# Side-chain swaps in a minibinder against a DUF192 domain protein

The starting design is a helical, 92-residue minibinder set against a DUF192 domain-containing protein from an Anaerolineaceae bacterium.

Target: MKTIQLRKSSPPRTLLNLKVCDTFFNRFRGLMLTKELAPDGGIMLVGDAESKVNASIHTMFMRYDITVLWLDKDRVLVDKVLAKKWKLYYAPQAPAQYILEMHPDRFDDFAIGDKFEIL

Starting design: DLTPREDRKLSRAYRYAEENGFSTITAMVAMGLILEVLNAEPEPETDEEIEEEIEEAIEEFEEEREEHPGLPVVDADDLRAIARRVLLEEDD

Modelled complex:
């Protein structure tokens, strides 16, 4: 499993260590049944192109709520939600290609328009 | 990250559901239940233990559905059929 480092480009330059989910079943599993998250950890789901439908996620079988960030093709934050566990469907309000899932406490660390860079 | 065993079980569930005309939603819930069984502590080893874990996972889903009205109604018999096919029957 590939792990990447992703950093918010503007101060504070929050750094995330994310596992890449790029297969159908790994995207389905996501963080399901995971007992806890590291504060800087999480996953990144990678789509083939910008989409609202293909960027939709579920939180079925999750043990906790999660911060979800939707990034466009340029890795700019276009939508975010503090996703409640046990929901069938969350979709971004704008097309996204990358989906970051991380610790629920990070929700307020990011704002629409924030840009991320891969290190 | 899915273990190879989990990946194979999910692949079998998805294929079985598609081949037998189960809805995508039913397949998704069944795959989640299968993961719960495979990750149970202690891990079930006998067919009887696996059956018990399947029933407990179905009960848990139905309880969550009652608390979350937006969750779909899924036929428990369909969930059992998929889960038993994958967890109790050799297909490899």
């Amino acid at each position: 499993m590939k792990t990447i480092q992703l950093r918010k480009s503007s101060p504070p330059r929050t750094l995330l260590n994310l596992k890449v989910c790029d297969t159908f079943f790994n995207r389905f599993r996501g963080l399901m049944l995971t007992k806890e998250l590291a504060p800087d950890g999480g996953i990144m789901l990678v789509g083939d192109a910008e989409s609202k439908v293909n960027a939709s996620i579920h939180t079925m079988f999750m043990r906790y709520d999660i911060t979800v960030l939707w990034l466009d093709k340029d890795r700019v934050l276009v939508d975010k939600v503090l996703a409640k566990k046990w929901k069938l469907y969350y979709a971004p309000q704008a097309p996204a290609q990358y989906i970051l899932e991380m610790h629920p406490d990070r929700f307020d660390d990011f704002a629409i328009g924030d840009k991320f860079e891969i290190l | 990250d899915l273990t190879p065993r989990e990946d194979r079980k999910l692949s079998r569930a998805y294929r079985y559901a598609e081949e037998n005309g189960f809805s995508t939603i039913t397949a998704m819930v069944a795959m989640g239940l299968i993961l719960e069984v495979l990750n149970a502590e202690p891990e079930p080893e006998t067919d009887e233990e696996i059956e018990e874990e399947i029933e407990e996972a179905i009960e848990e889903f139905e309880e969550e559905r009652e608390e979350h009205p937006g969750l779909p109604v899924v036929d428990a018999d369909d969930l059992r059929a998929i889960a038993r096919r994958v967890l109790l029957e050799e297909d490899d």

The binder's N-terminal loop and helix 1 lie against target Phe24, Phe25 and Arg29. Helix 2 covers target Phe28, Leu33 and Phe61, while helix 3 and the following loop meet target Met60 and Trp86 through Leu88.

All structures and binding outcomes here are computed, and none is measured. Each step swaps binder residues in the reference, the best design so far.

## Step 1: Alanine in place of Glu64

Glu64, in helix 3, rests against target Trp86. It seems that alanine here is favorable to predicted binding, and the variant becomes the reference.

Ala64 keeps that contact, while target Met60 trades binder Phe61 for binder Met28 and Val29. A methyl group may suit the indole ring better than a carboxylate does.

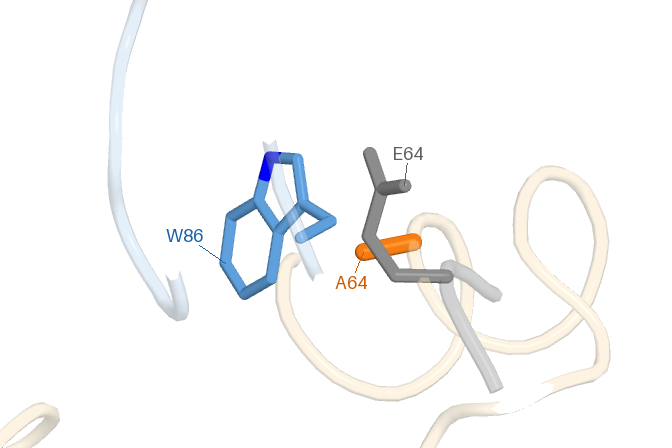
Alanine in place of Glu64 beside target Trp86, with the old side chain gray, the new orange and the target blue. Only one of the repeated predictions is pictured each time, with dashes for its possible hydrogen bonds; only those that persist from model to model count as bonds in the text.

## Step 2: Glutamine in place of Leu2, phenylalanine of Leu10, tyrosine of Met31

Leu2, in the N-terminal loop, touches target Phe25, Asn26 and Arg29. Leu10 (helix 1) and Met31 (helix 2) also meet Phe25, and Met31 reaches Phe28. With these swaps, modelled binding drops.

Both new rings contact target phenylalanines, but Gln2 retains none of leucine's partners, including a backbone hydrogen bond to Asn26, and touches only target Met1. That displacement may outweigh the added aromatic packing.

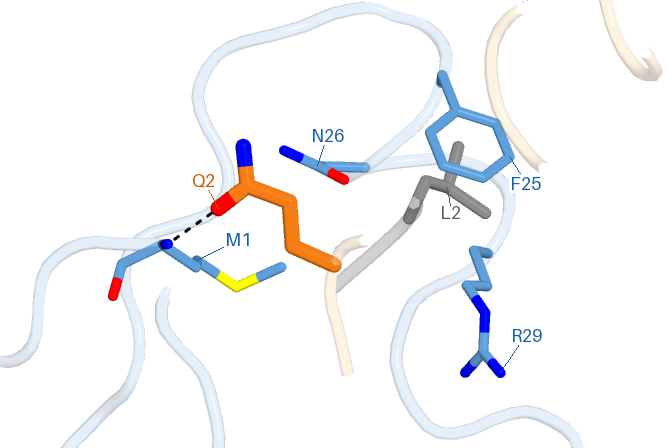
Glutamine in place of Leu2, with target Met1, Phe25, Asn26 and Arg29.

## Step 3: Phenylalanine in place of Tyr14, lysine of Leu33, leucine of Glu36, asparagine of His68

Tyr14 (helix 1) meets target Phe24 and Phe25. Binder Leu33 and Glu36 (helix 2) cover target Phe61, and the loop residue His68 touches target Lys85 and Trp86. When these swaps enter the reference, predicted binding declines sharply.

No reliable complex emerges. A lysine charge against Phe61 is one possible cause.

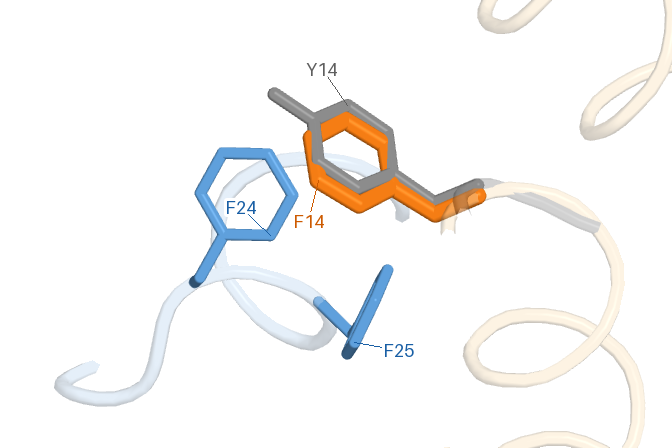
Phenylalanine in place of Tyr14, with target Phe24 and Phe25.

## Step 4: Proline in place of Gly32, glutamine of Glu36, asparagine of His68

Gly32, in helix 2, grazes target Phe28, Met32 and Phe61. Glu36 lies on target Leu33 and Phe61, and His68 on Lys85 and Trp86. The combination appears highly unfavorable to predicted binding.

The binder's placement becomes uncertain. Proline may distort helix 2, though Asn68, shared with the previous step, could also contribute.

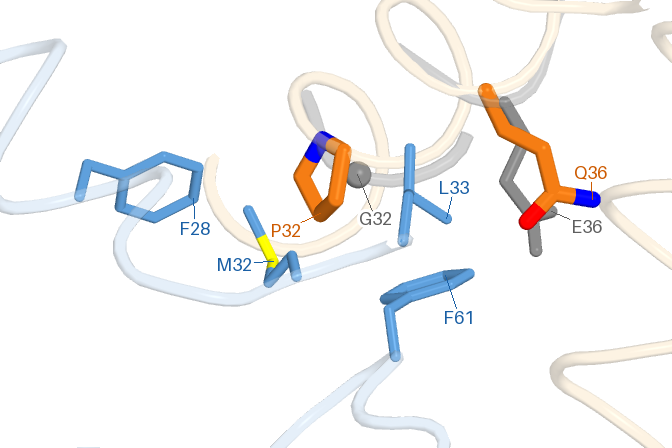
Proline in place of Gly32 and glutamine in place of Glu36, with target Phe28, Met32, Leu33 and Phe61.

## Step 5: Valine in place of Asp1, phenylalanine of Ser11, leucine of His68

The N-terminal Asp1 hydrogen-bonds to target Met1 and Asn26, Ser11 (helix 1) touches target Phe25, and His68 meets Lys85 and Trp86. With these swaps, modelled binding drops steeply.

Val1 loses the hydrogen bonds, Leu68 loses Lys85, and Phe11 stays on Phe25. Lost polar contacts or crowding at position 11 could be responsible.

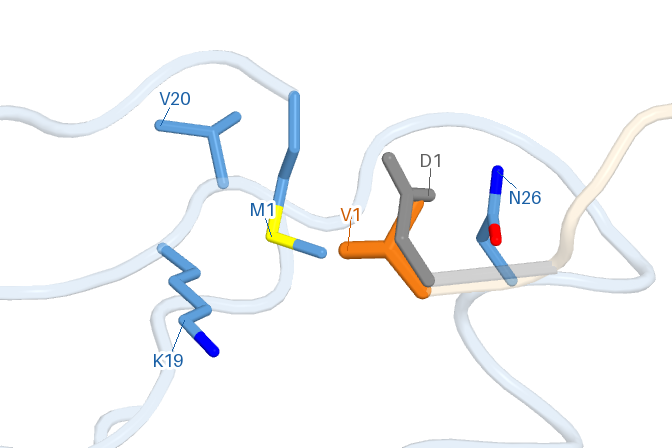
Valine in place of Asp1, with target Met1, Lys19, Val20 and Asn26.

## Step 6: Valine in place of Asp1, Met28 and Gly32

Asp1 bonds to target Met1 and Asn26. In helix 2, Met28 spans target Phe28, His58 and Met60, and Gly32 skims the surface nearby. When the valines are introduced, predicted binding falls far.

No dependable arrangement results. Valine may be too short for position 28 and too bulky for position 32.

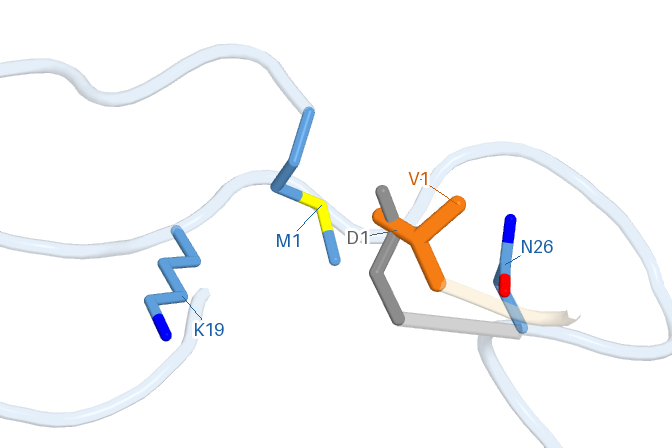
Valine in place of Asp1, with target Met1, Lys19 and Asn26.

## Step 7: Histidine in place of Leu2

Leu2 nestles among target Phe25, Asn26 and Arg29. It seems that histidine here is unfavorable to predicted binding.

His2 hydrogen-bonds to Asn26, keeps Arg29 and reaches target Met1, but leaves Phe25. Farther away, binder Met28 loses target His58 and Met60. As with glutamine, a polar side chain probably covers Phe25 poorly.

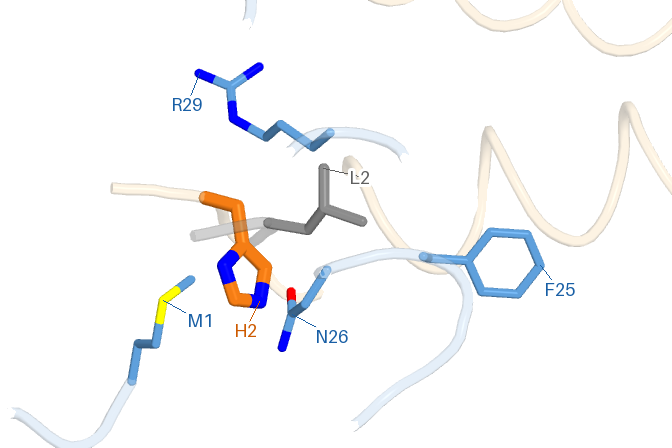
Histidine in place of Leu2, with target Met1, Phe25, Asn26 and Arg29.

## Step 8: Lysine in place of Ser11, isoleucine of Leu35, arginine of Asn39 and Leu71

Ser11 touches target Phe25. In helix 2, Leu35 meets target Arg29 and Asn39 meets target Leu33, while the loop residue Leu71 lies on target Met60, Trp86 and Lys87. With these swaps, computed binding drops heavily.

The model cannot place the binder reliably. Added positive charge may suit neither the nonpolar patches nor Arg29 and Lys87.

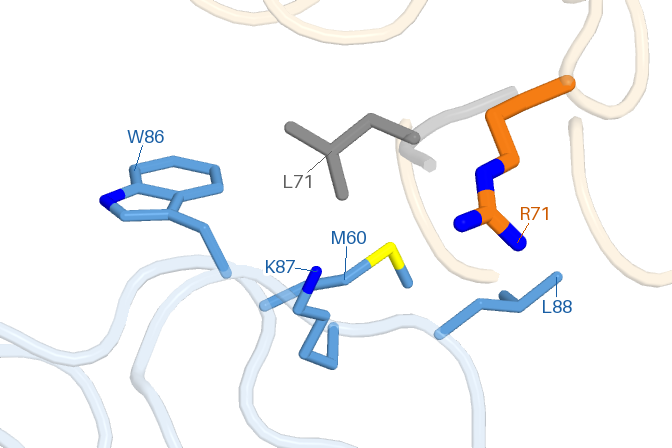
Arginine in place of Leu71, laid onto the earlier design's pose, with target Met60, Trp86, Lys87 and Leu88.

## Step 9: Glutamate in place of Ser11, histidine of Met28, isoleucine of Leu71

The original residues contact target Phe25, the Phe28–His58–Met60 patch and the Met60–Trp86–Lys87 patch, respectively. When these swaps are made, predicted binding declines greatly.

His28 retains only Phe28, Ile71 loses Lys87, and Glu11 sets a charge against Phe25. Thinner nonpolar coverage is a plausible cause.

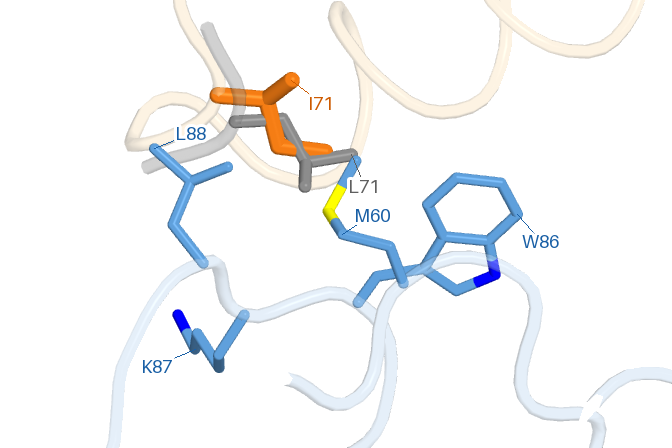
Isoleucine in place of Leu71, with target Met60, Trp86, Lys87 and Leu88.

## Step 10: Tyrosine in place of Thr24

Thr24, in helix 2, has no lasting contact with the target. Tyrosine here seems inconsequential for predicted binding, and the reference stands.

The ring finds no steady partner either, which probably explains the indifference.

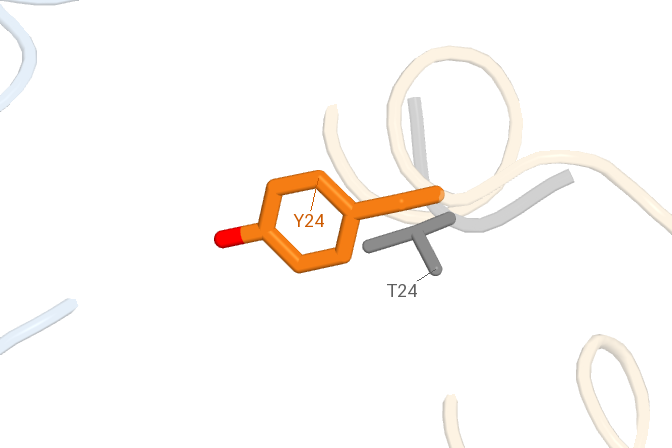
Tyrosine in place of Thr24, with no target residue near enough to draw.

## Step 11: Methionine in place of Leu2

Leu2 contacts target Phe25, Asn26 and Arg29. With methionine, modelled binding holds steady, and the swap is not kept.

Met2 keeps the same partners without the backbone hydrogen bond, while binder Asp1 gains one to Arg29. A flexible nonpolar chain apparently does leucine's job.

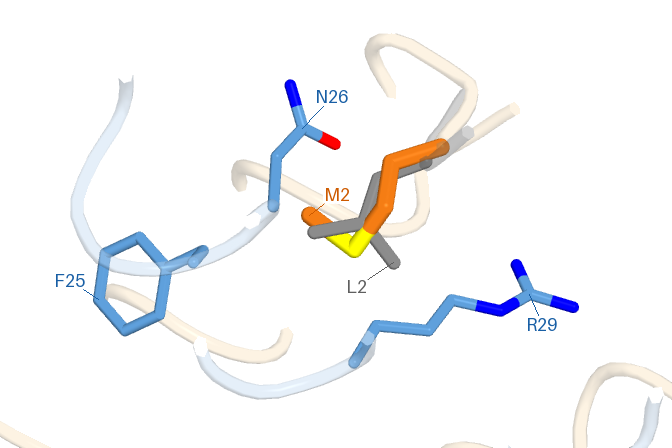
Methionine in place of Leu2, with target Phe25, Asn26 and Arg29.

## Step 12: Asparagine in place of Asp1, methionine of Leu10, serine of Tyr14 and Gly32

Asp1 bonds to target Met1 and Asn26, Leu10 and Tyr14 cover target Phe25, and Gly32 brushes target Phe28. When these swaps are introduced, predicted binding declines severely.

No trustworthy complex forms. Ser14 may leave the target's rings uncovered, or Ser32 may crowd a close approach.

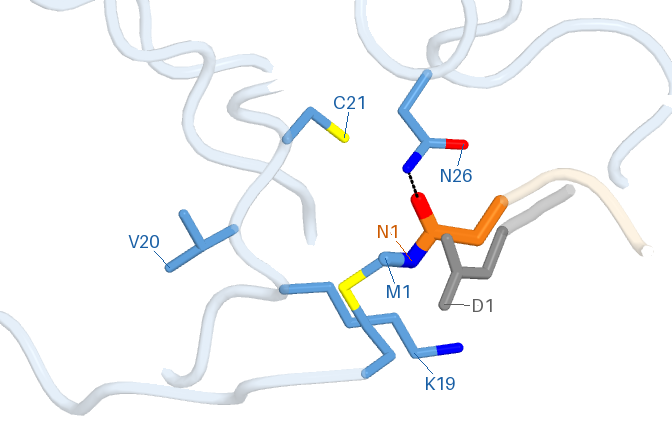
Asparagine in place of Asp1, with target Met1, Lys19, Val20, Cys21 and Asn26.

## Step 13: Phenylalanine in place of Leu2, isoleucine of Leu10, arginine of Glu36

Both leucines touch target Phe25, and Glu36 lies on target Leu33 and Phe61. This set appears very unfavorable to predicted binding.

The docking is uncertain, leaving no contacts to interpret. Ring bulk at position 2 and charge reversal at position 36 are both candidates.

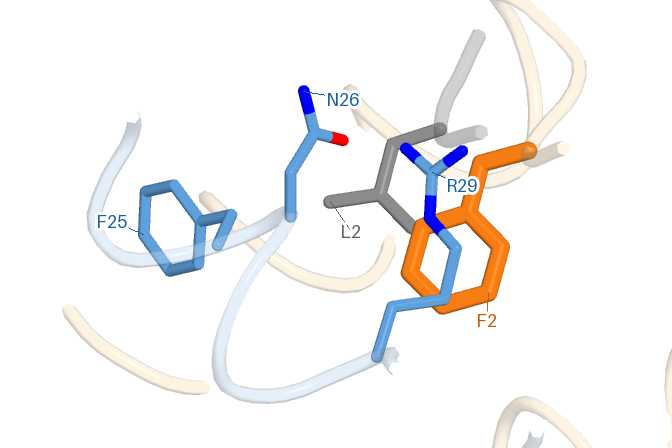
Phenylalanine in place of Leu2, with target Phe25, Asn26 and Arg29.

## Step 14: Tryptophan in place of Leu35

Leu35, in helix 2, leans on target Arg29. With tryptophan, modelled binding drops sharply.

This swap alone leaves the binder without a reliable placement, suggesting too little room for an indole.

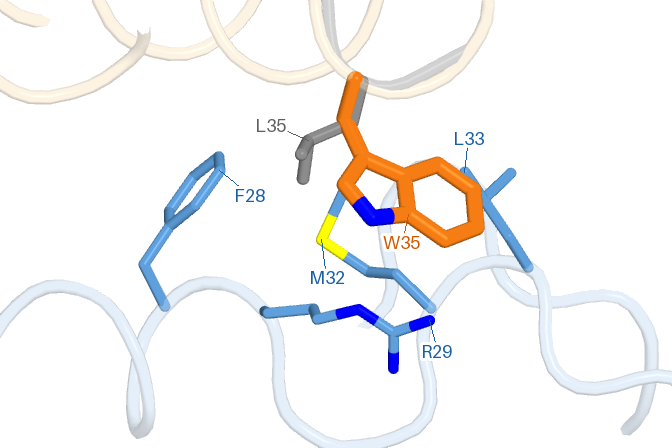
Tryptophan in place of Leu35, laid onto the earlier design's pose, with target Phe28, Arg29, Met32 and Leu33.

## Step 15: Phenylalanine in place of Met28, glycine of Met31, proline of Ala64

Both methionines contact target Phe28, and Ala64 rests on target Trp86. When these swaps enter the reference, predicted binding declines steeply.

No convincing complex remains. Glycine removes a packing side chain, and both it and proline tend to destabilize helices, so the fold itself may suffer.

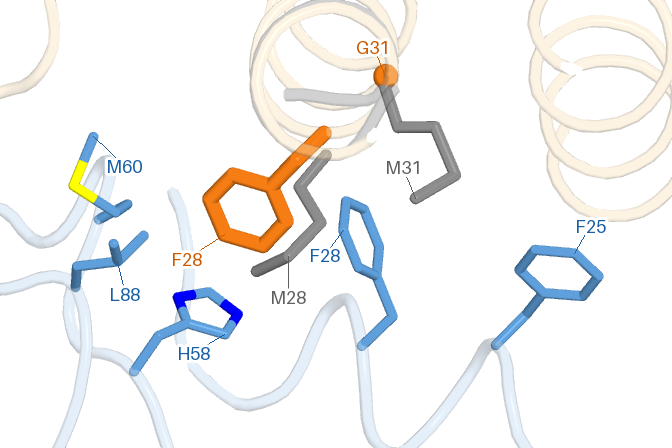
Phenylalanine in place of Met28 and glycine in place of Met31, with target Phe25, Phe28, His58, Met60 and Leu88.

## Step 16: Isoleucine in place of Leu10

Leu10 sits against target Phe25. It seems that isoleucine is inconsequential for predicted binding, and leucine stays.

Ile10 makes the same contact. This tolerance points to the other swaps as the likelier problem in step 13.

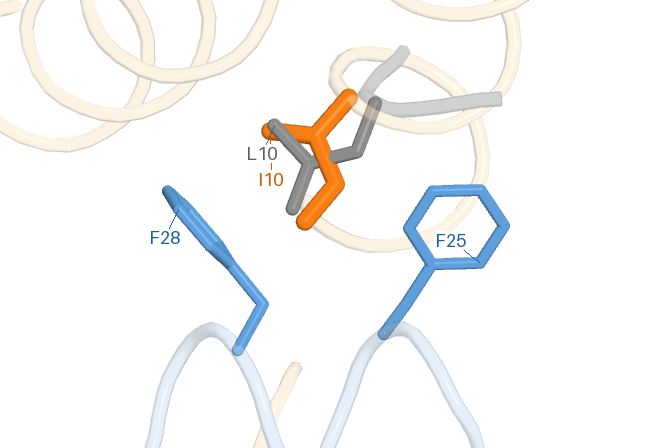
Isoleucine in place of Leu10, with target Phe25 and Phe28.

## Step 17: Serine in place of Asp1, asparagine of Asp7, alanine of Ser11

Asp1 bonds to target Met1 and Asn26. In helix 1, Asp7 grazes target Phe25 and Ser11 rests on it. With these swaps, modelled binding rises, and all are carried forward.

Ser1 still touches Met1 but lacks the hydrogen bonds, so they appear dispensable. Asn7 and Ala11 keep their predecessors' contacts. A less polar surface around Phe25 may help, although no swap is isolated.

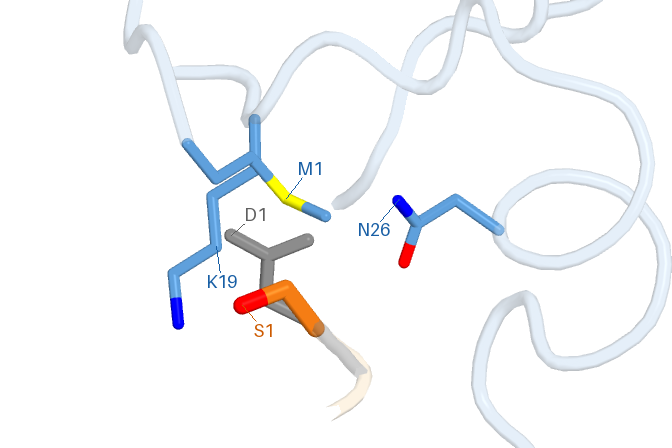
Serine in place of Asp1, with target Met1, Lys19 and Asn26.

## Step 18: Tyrosine in place of Leu71

Leu71 lies on target Met60, Trp86 and Lys87. When tyrosine is introduced, predicted binding declines greatly.

Tyr71 keeps those partners and adds target Leu88, so the contacts do not explain the loss. The ring may simply fit less well.

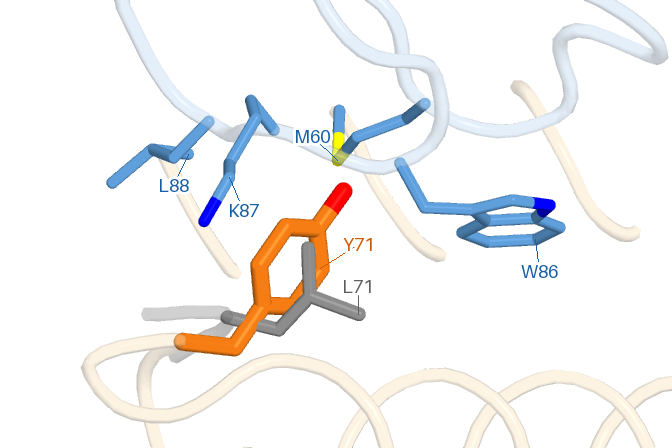
Tyrosine in place of Leu71, with target Met60, Trp86, Lys87 and Leu88.

## Step 19: Methionine in place of Leu2 and Glu36, lysine of Tyr14, arginine of Ala81

Leu2 touches target Phe25, Asn26 and Arg29, Tyr14 meets Phe24 and Phe25, and Glu36 now touches only target Phe61. Ala81, in helix 4, has no steady target contact. Together the swaps seem favorable to predicted binding, and all are kept.

Met2 and Lys14 preserve their predecessors' contacts, Met36 reaches target Leu33 as well, and Arg81 remains unengaged. Binder Asn39 gains a hydrogen bond to target Arg29, while binder Met31 loses Phe25 and Leu71 loses Lys87. Nonpolar packing by Met36 is a plausible contributor, but is not tested alone.

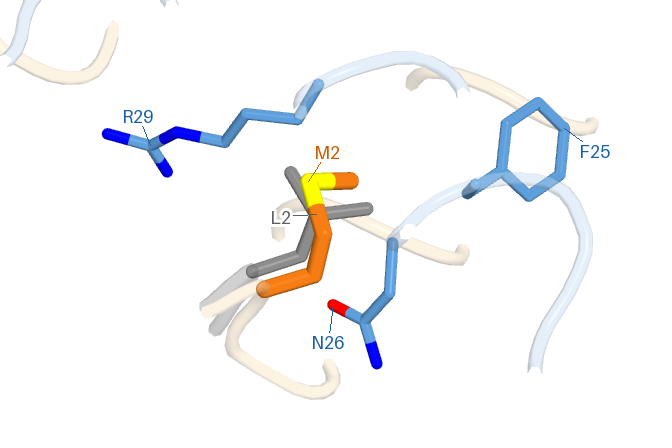
Methionine in place of Leu2, with target Phe25, Asn26 and Arg29.

## The final design

The best design combines steps 1, 17 and 19. Its predicted binding is far better than the starting design's, and its interface is modelled with confidence.

Final design: SMTPRENRKLARAKRYAEENGFSTITAMVAMGLILMVLNAEPEPETDEEIEEEIEEAIEEFEEAREEHPGLPVVDADDLRRIARRVLLEEDD

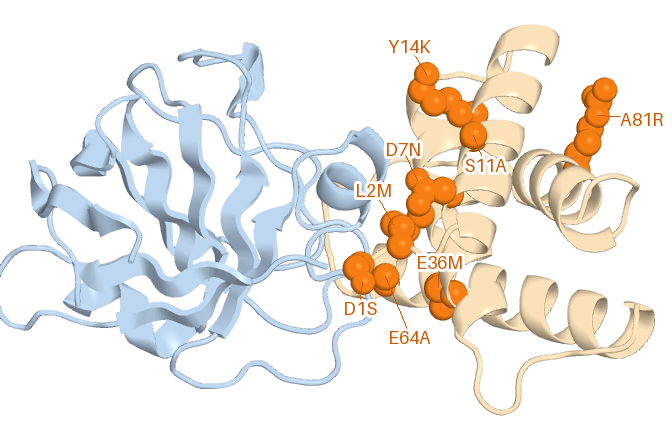
The final complex, with the target pale blue, the binder pale orange and the changed side chains as orange spheres.

## What the predictions favor

The predictions favor moderately sized nonpolar side chains over the target's aromatic patches. Around target Phe25, that means leucine or methionine at binder position 2, leucine or isoleucine at 10, and a small residue at 11. Position 14 accommodates tyrosine or, in combination, lysine.

In helix 2, the best design covers target Phe28 with Met28 and Met31, and target Phe61 with Leu33 and Met36, while retaining Gly32. Target Arg29 takes a salt bridge from binder Glu6, a hydrogen bond from Asn39 and packing from Leu35. At target Trp86, the model favors Ala64, alongside His68 and Leu71.

The clearest things to avoid are histidine at 2, tryptophan at 35 and tyrosine at 71, each unfavorable by itself in the model. Helical prolines and replacements for Met28, Gly32 or His68 also accompany large predicted losses, but only in combinations, so their individual effects remain uncertain.